A nanobody against a Streptomyces peptidoglycan-binding domain

The surface this nanobody covers, on a peptidoglycan-binding domain-containing protein from Streptomyces, is made of one face of a helix, the start of another, and the loops around them. The structures and binding outcomes described here are all computer predictions based on a model's assessment of the interface, and none has been measured.

The target sequence is MSAVLACGVAVSPSAGAAVRPTCNTTKAVSVTSGHSVTVPAYGSSKNSTCKLVLNRSTENPAVKALQRSLKNCEGYSYLDVDGFYGPQTYLAVEALQKKYKLDPDGIYGPNTRDSMKHYSSTLGCARL

The starting nanobody is QVQLQESGGGLVQAGGSLRLSCAASGTISNIYFMGWYRQAPGKERELVAGITTDGTTLYADSVKGRFTISRDNAKNTVYLQMNSLKPEDTAVYYCAVKNLEYEYRSDGETYWGQGTQVTVSS

The two are predicted to dock like this:
């Protein structure tokens, strides 16, 4: 009887907080035959589990998709579709989150994605 | 866990000034936003001012030109300079810190201070 205590314990990374990637592209998601909505997405796989937040950084096509949906589908008609997640976009997302009884943190993510209507150039507006 | 220490509230005459501060301590990773909300009796809590890590500022229309938000990133401290105060600025002011860390049913985490009373008398 041999007892081998070769324990190659990989040091687990400390319990770091989970942070979603920043959306940087868009994805067309089918919602009915022949029609799709355009949602923010990330990477070459177009993963729609991503985030958008207030910042002063660069023009972002994912932000344009969000702004188009907020403007055309959720009643924030004053928004410019300029691709910058600025103060007006933040306030619209915060107000939208209050409307849908979400935590009004001003962060676009999967919970807001699943609650809001998204723009379709062929159908108008639909939820996922 | 983030802990928030607020200071600077009090009673002031209309036209006067106050400076609020809020220091964040504890586990302070991925902080994206620091700022203030306020709530007057019988009203909803509303945004007053905020500032992001990259220096983007945000102000409620009712305070633009009178209030200035600033941040000391080394101290994880946010300041609100409130000038030309009006009786309608009377409220409890809450420090808010938002990070990009999400829980399963949220898109981020918001931490709140205990609140500091600001009273502006005419």
């Amino acid at each position: 009887m041999s007892a081998v205590l070769a324990c190659g314990v990989a040091v687990s990374p400390s319990a770091g907080a989970a942070v979603r990637p920043t959306c940087n592209t868009t994805k067309a998601v089918s919602v009915t035959s022949g029609h799709s909505v355009t949602v923010p997405a990330y990477g070459s796989s177009k993963n729609s589990t991503c985030k958008l937040v207030l910042n002063r950084s660069t023009e972002n096509p994912a932000v344009k998709a969000l702004q188009r949906s907020l403007k055309n589908c959720e009643g924030y008609s004053y928004l410019d579709v300029d691709g910058f997640y600025g103060p007006q976009t933040y306030l619209a997302v915060e107000a939208l989150q209050k409307k849908y009884k979400l935590d009004p943190d001003g962060i676009y993510g999967p919970n807001t994605r699943d609650s809001m209507k998204h723009y379709s150039s062929t159908l108008g507006c639909a939820r996922l | 866990q983030v802990q928030l220490q607020e200071s600077g509230g009090g009673l002031v005459q209309a036209g006067g000034s106050l400076r609020l501060s809020c220091a964040a301590s504890g586990t302070i990773s991925n902080i994206y936003f620091m700022g203030w909300y306020r709530q007057a009796p019988g009203k909803e809590r509303e945004l007053v001012a905020g500032i992001t890590t990259d220096g983007t500022t945000l102000y409620a229309d009712s305070v633009k030109g009178r209030f200035t938000i600033s941040r000391d990133n080394a101290k994880n401290t946010v300041y609100l300079q409130m000038n030309s105060l009006k009786p309608e600025d009377t409220a409890v002011y809450y420090c808010a810190v938002k990070n990009l860390e999400y829980e399963y049913r949220s898109d981020g985490e918001t931490y709140w201070g205990q609140g500091t009373q600001v009273t502006v008398s005419s």

Residues are numbered sequentially along each chain, without an antibody scheme. The binder's CDR2 lies against target Leu54 to Arg56, framework Tyr37 meets the helix carrying target Tyr90 and Glu94, and CDR3 reaches across target Ala17 to Arg20 and Asp105 to Thr112. Mutations are always in the binder, and each variant is compared with the parent sequence, the best design up to that point.

The first variant changes tyrosine 32 to glutamate, phenylalanine 33 to threonine, tyrosine 102 to threonine and aspartate 107 to leucine. It scores far below the parent, with no reliable docked structure. In the parent, Tyr32 rests on target Val53 and Ile107, Phe33 grazes target Tyr90, and Tyr102 lies along target Ala18 to Arg20. Binder Asp107 forms a salt bridge with target Arg20 and hydrogen bonds with target Gly109, Asn111 and Thr112. Burying a charge at 32 or removing the carboxylate at 107 could each be costly, but the mutations cannot be separated.

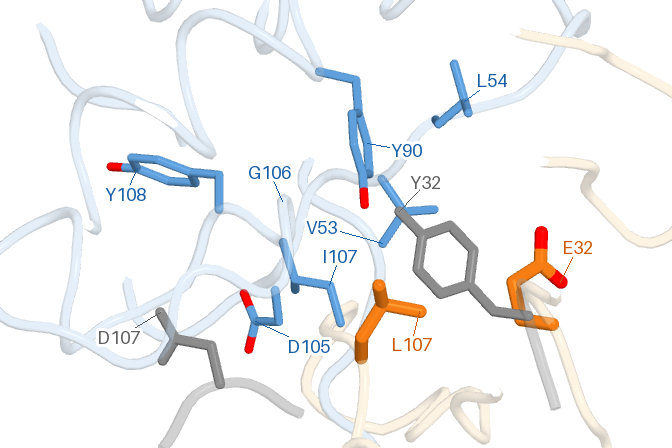
Aspartate 107 to leucine and tyrosine 32 to glutamate, laid onto the parent's pose near target Val53, Tyr90 and Ile107, with old side chains gray, new ones orange and target residues blue. Dashes in these pictures mark polar contacts in a single prediction; the description keeps to bonds found in a majority of the models.

With phenylalanine 33 to leucine alone, in CDR1, predicted binding is improved. Leucine packs against target Tyr90, which phenylalanine hardly reached, and binder Tyr32 gains contacts with target Leu54 and Tyr90. The smaller side chain may let the loop settle closer, although binder Lys98 loses its bonds to target Tyr90 and Glu94. Leu33 joins the parent.

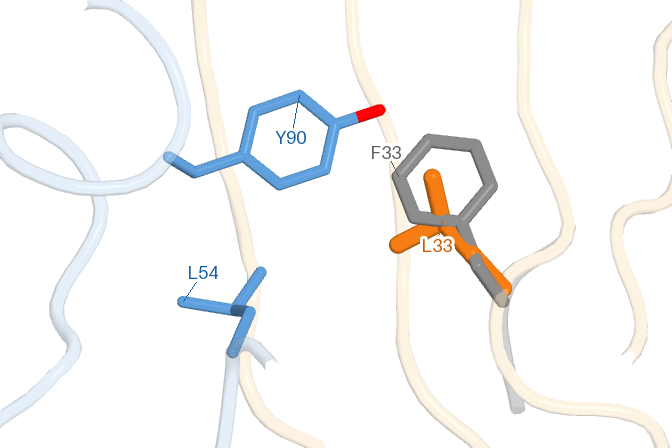
Phenylalanine 33 to leucine, beside target Leu54 and Tyr90.

Serine 106 to glycine with aspartate 107 to glutamate gives a variant predicted to bind far worse, and one that cannot be placed with confidence. Binder Ser106 makes only glancing contacts, whereas Asp107 sits against target Ile107 and Gly109 and bonds to Arg20 and Asn111. Glutamate keeps the charge but adds a methylene, which may push the carboxylate out of position.

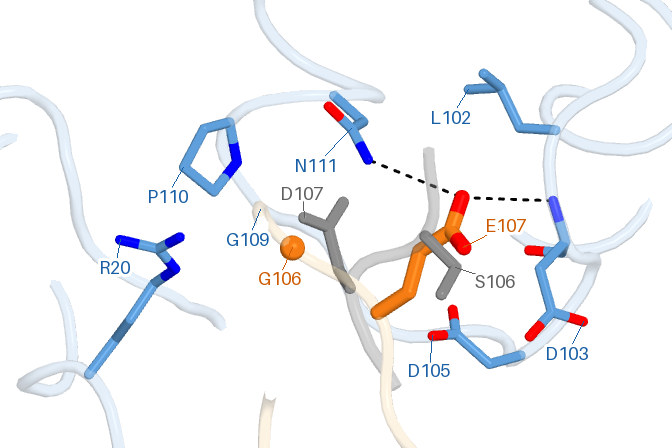
Aspartate 107 to glutamate and serine 106 to glycine, near target Arg20, Gly109 and Asn111.

Shortening glutamate 101 to aspartate leaves predicted binding essentially unchanged. Either acid touches target Ala17, so length seems to matter little at this CDR3 position. The parent keeps Glu101.

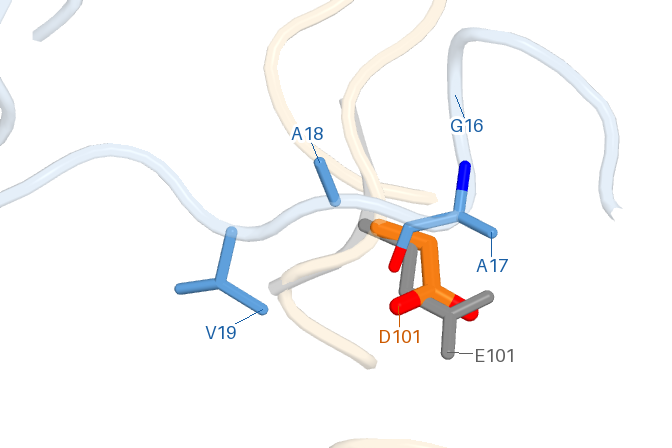
Glutamate 101 to aspartate, beside target Gly16 to Val19.

The next variant combines aspartate 54 to glutamate, leucine 58 to tryptophan, tyrosine 59 to valine and tyrosine 102 to valine. Predicted binding is sharply reduced, and no credible complex emerges. In the parent's CDR2, Asp54 bonds to the backbone of target Arg56, Leu58 nestles among target Leu54, Pro87 and Tyr90, and Tyr59 brushes target Leu91. Tryptophan may be too large for that hydrophobic patch, though the other changes, including the loss of the Tyr102 ring from target Ala18 to Arg20, could contribute.

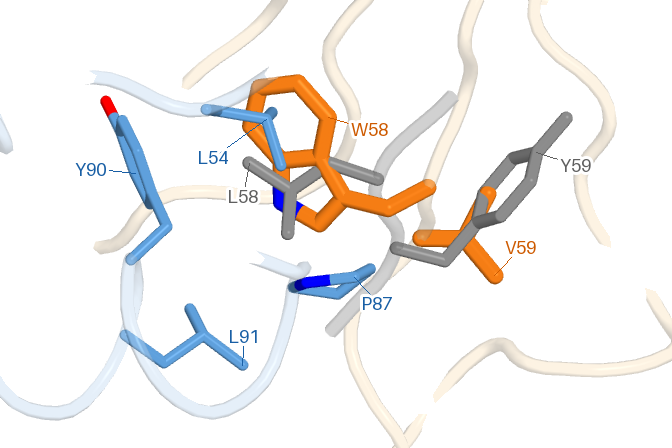
Leucine 58 to tryptophan and tyrosine 59 to valine, laid onto the parent's pose near target Leu54, Pro87, Tyr90 and Leu91.

Leucine 33 to phenylalanine, tyrosine 104 to glycine and serine 106 to glycine together score about level with the parent, which stays in place. Phe33 now packs on target Tyr90, and binder Lys98 recovers its bonds to the helix. Position 104 gives up a faint contact with target Asn111, while Gly106 makes a backbone hydrogen bond to target Arg20. Since Gly106 is tolerated here, Glu107 is the likelier cause of the earlier loss.

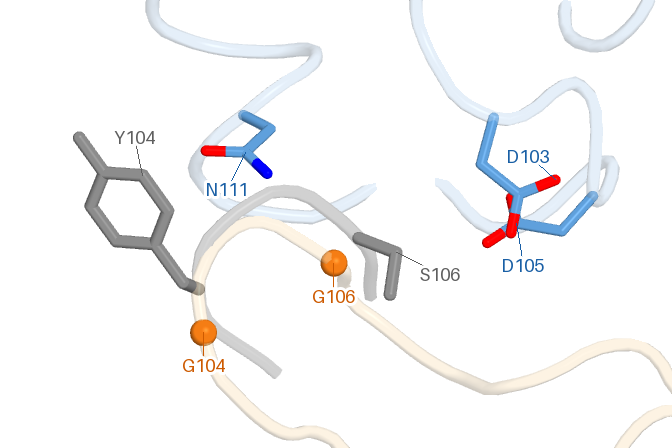
Serine 106 to glycine and tyrosine 104 to glycine, near target Asp103, Asp105 and Asn111.

A variant with tyrosine 32 to leucine, tyrosine 104 to leucine, aspartate 107 to proline and threonine 110 to tyrosine falls far below the parent, and its position on the target is uncertain. Binder Tyr104 and Thr110 only skim target Asn111 and Asp103, respectively. Tyr32, however, packs broadly and bonds to the backbone of target Leu54, a bond leucine's side chain cannot make. Proline at 107 has neither a carboxylate nor a backbone NH. Every replacement of binder Asp107 has accompanied a large drop, though always alongside other mutations.

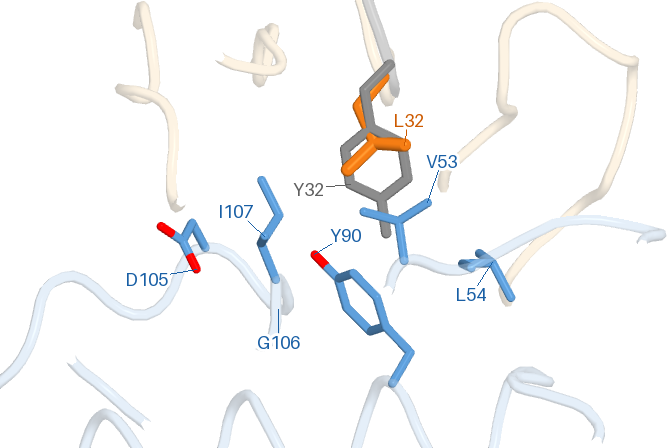
Tyrosine 32 to leucine, laid onto the parent's pose among target Val53, Leu54, Tyr90 and Ile107.

Changing asparagine 99 to serine, tyrosine 102 to proline and glutamate 109 to threonine yields a variant predicted to bind better. Position 99 still just reaches target Ile107, and 109 has no persistent contact before or after. Pro102 keeps the packing on target Arg20 but gives up the backbone bond to Ala18, so tyrosine is evidently dispensable there. Nearby, binder Ser106 and Asp107 gain hydrogen bonds to target Asn111. Proline may stiffen CDR3, and removing an acid may suit the target's acidic loop. All three are carried forward.

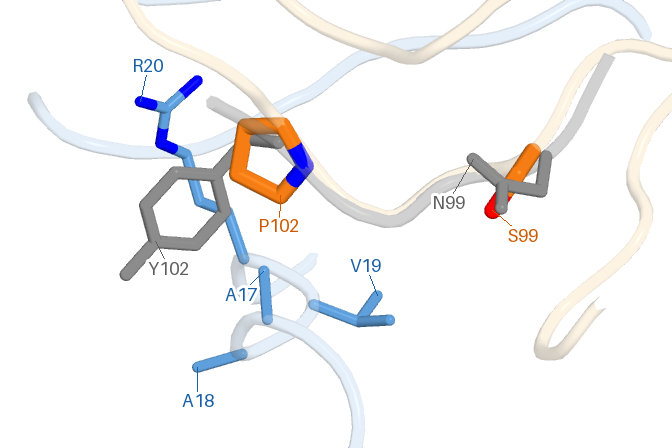
Tyrosine 102 to proline and asparagine 99 to serine, with target Ala17 to Arg20.

Predicted binding improves with threonine 56 to isoleucine, glutamate 101 to serine, arginine 105 to glycine and serine 106 to glycine. Where threonine touched only target Leu54, the larger, nonpolar isoleucine also covers Asn55 and Arg56. Ser101 trades packing on target Gly16 and Ala17 for a hydrogen bond to the Ala17 backbone. Binder Arg105 had only fleeting contacts, and the new glycines bond through their backbones, 105 to target Asn111 and 106 to target Arg20, perhaps because glycine permits a tighter turn. Binder Lys98 regains target Tyr90 and Glu94, while Asp107 loses its salt bridge. The set enters the parent, with the credit shared.

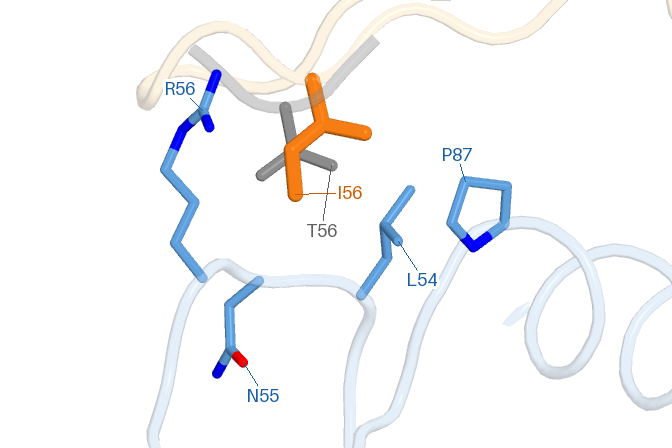
Threonine 56 to isoleucine, beside target Leu54, Asn55, Arg56 and Pro87.

Asparagine 30 to tryptophan with glycine 108 to phenylalanine is predicted to bind much worse, leaving no dependable binding geometry. Binder Asn30 rests on target Val19, and Gly108 passes close to target Asp105 and Ile107. There may be no room for a ring at one or both sites, and phenylalanine could also distort the turn after binder Asp107.

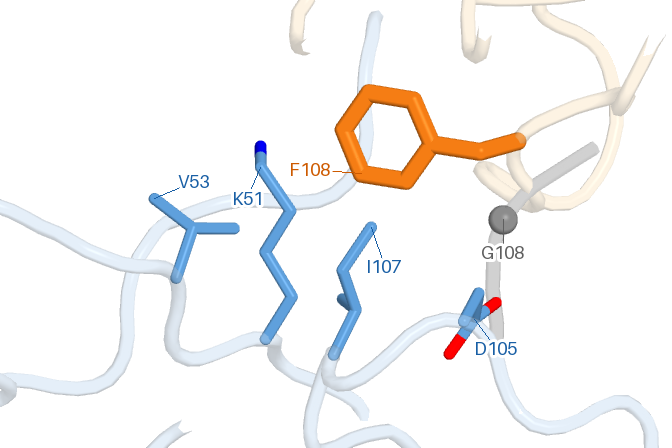
Glycine 108 to phenylalanine, near target Lys51, Val53, Asp105 and Ile107.

For aspartate 54 to serine, predicted binding is about the same. Serine loses the packing and hydrogen bond with target Arg56 and retains only a light touch, suggesting that this contact contributes little. The parent is unchanged.

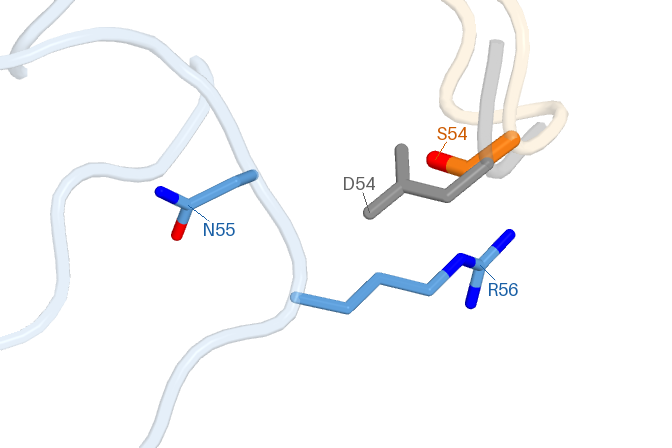
Aspartate 54 to serine, beside target Asn55 and Arg56.

Tyrosine 32 to phenylalanine, paired with glycine 106 to leucine, scores far below the parent. Phe32 keeps target Tyr90 but loses Val53, Leu54 and Ile107. Leu106 packs on target Asn111 in place of glycine's backbone bond to Arg20, and binder Lys98 and Pro102 also lose contacts. The tyrosine hydroxyl may position the ring, or leucine may crowd the CDR3 turn; this variant cannot distinguish the two.

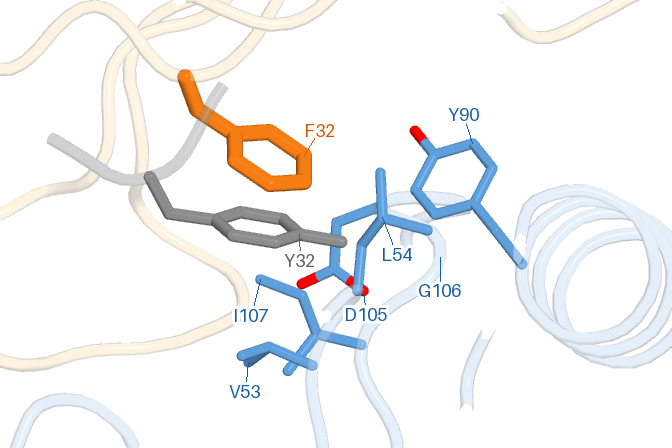
Tyrosine 32 to phenylalanine, among target Val53, Leu54, Tyr90 and Ile107.

Isoleucine 28 to threonine with aspartate 54 to serine scores above the parent. Ser54 again only grazes target Arg56, and as it was neutral alone, the gain points to Thr28 or the combination. Neither residue at 28 holds a target contact, so the explanation is not a direct one. A small shift in CDR1 is possible, since binder Tyr32 lets go of target Leu54 and Tyr90 and bonds to the backbone of target Asp105, while binder Leu100 gains target Val53. Both mutations are kept.

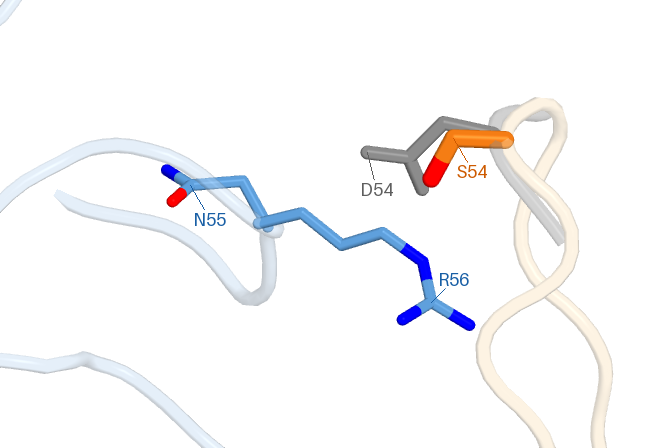
Aspartate 54 to serine in this variant, beside target Asn55 and Arg56.

Returning threonine 109 to glutamate reduces predicted binding. Threonine sits lightly against target Asp103 and Asp105, whereas glutamate brings a negative charge close to Asp103. Repulsion is the likely cause, which suggests that removing this acid helped earlier. Thr109 stays.

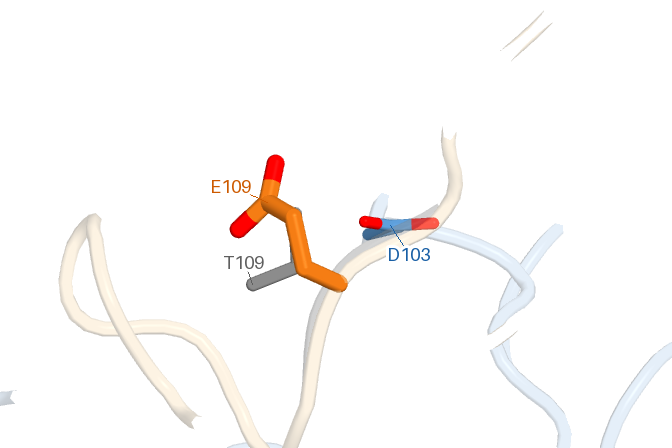
Threonine 109 to glutamate, beside target Asp103.

With threonine 110 to phenylalanine, the nanobody is predicted to bind far worse. In this parent, Thr110 hydrogen bonds to target Asp103 through both backbone and side chain. Phenylalanine exchanges those bonds for packing on target Pro104 and Asp105, and binder Tyr37 loses its bond to target Tyr90. The ring appears to displace the binder while leaving the carboxylate without its partner, and the variant is not kept.

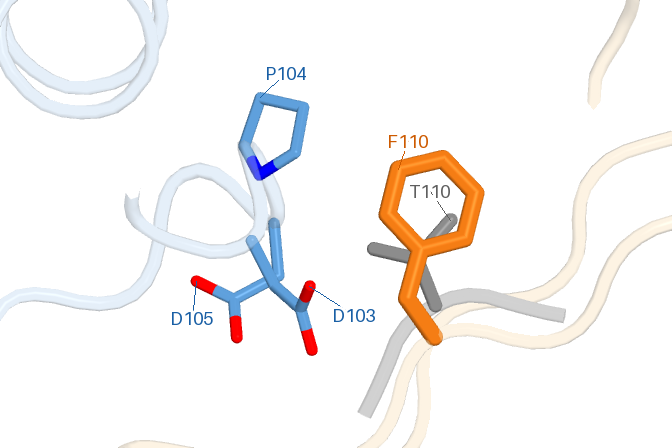
Threonine 110 to phenylalanine, near target Asp103, Pro104 and Asp105.

The best design is therefore the variant that introduced Thr28 together with Ser54, and it also carries Leu33, Ile56, Ser99, Ser101, Pro102, Gly105, Gly106 and Thr109. It is predicted to bind far better than the starting nanobody, with a confidently modelled interface.

Its sequence is QVQLQESGGGLVQAGGSLRLSCAASGTTSNIYLMGWYRQAPGKERELVAGITTSGITLYADSVKGRFTISRDNAKNTVYLQMNSLKPEDTAVYYCAVKSLSPEYGGDGTTYWGQGTQVTVSS

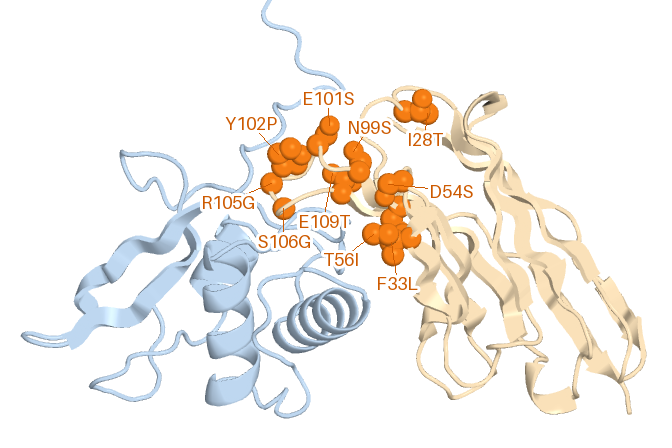
The whole final complex, with the target pale blue, the binder pale orange and side chains that differ from the start as orange spheres.

Against this target, the predictions favor moderately sized hydrophobic side chains at binder positions 33, 56 and 58, covering target Leu54, Pro87 and Tyr90, and at 100, against target Val19 and Val53. They favor tyrosine at 32, lying on target Val53 and Ile107. Binder Tyr37 and Lys98 supply polar partners for target Tyr90 and Glu94, though neither was varied. In CDR3, the preferred arrangement is aspartate at 107, bonded to the backbone of target Gly109, Asn111 and Thr112, with glycines around it and a threonine at 110 for target Asp103. Binder positions 54 and 101 are more forgiving. The clearest things to avoid are an acid at 109 and an aromatic ring at 110. Replacing binder Tyr32 or Asp107, or adding bulk at 30, 58, 106 or 108, also looks unfavorable, although that evidence comes only from combined mutations.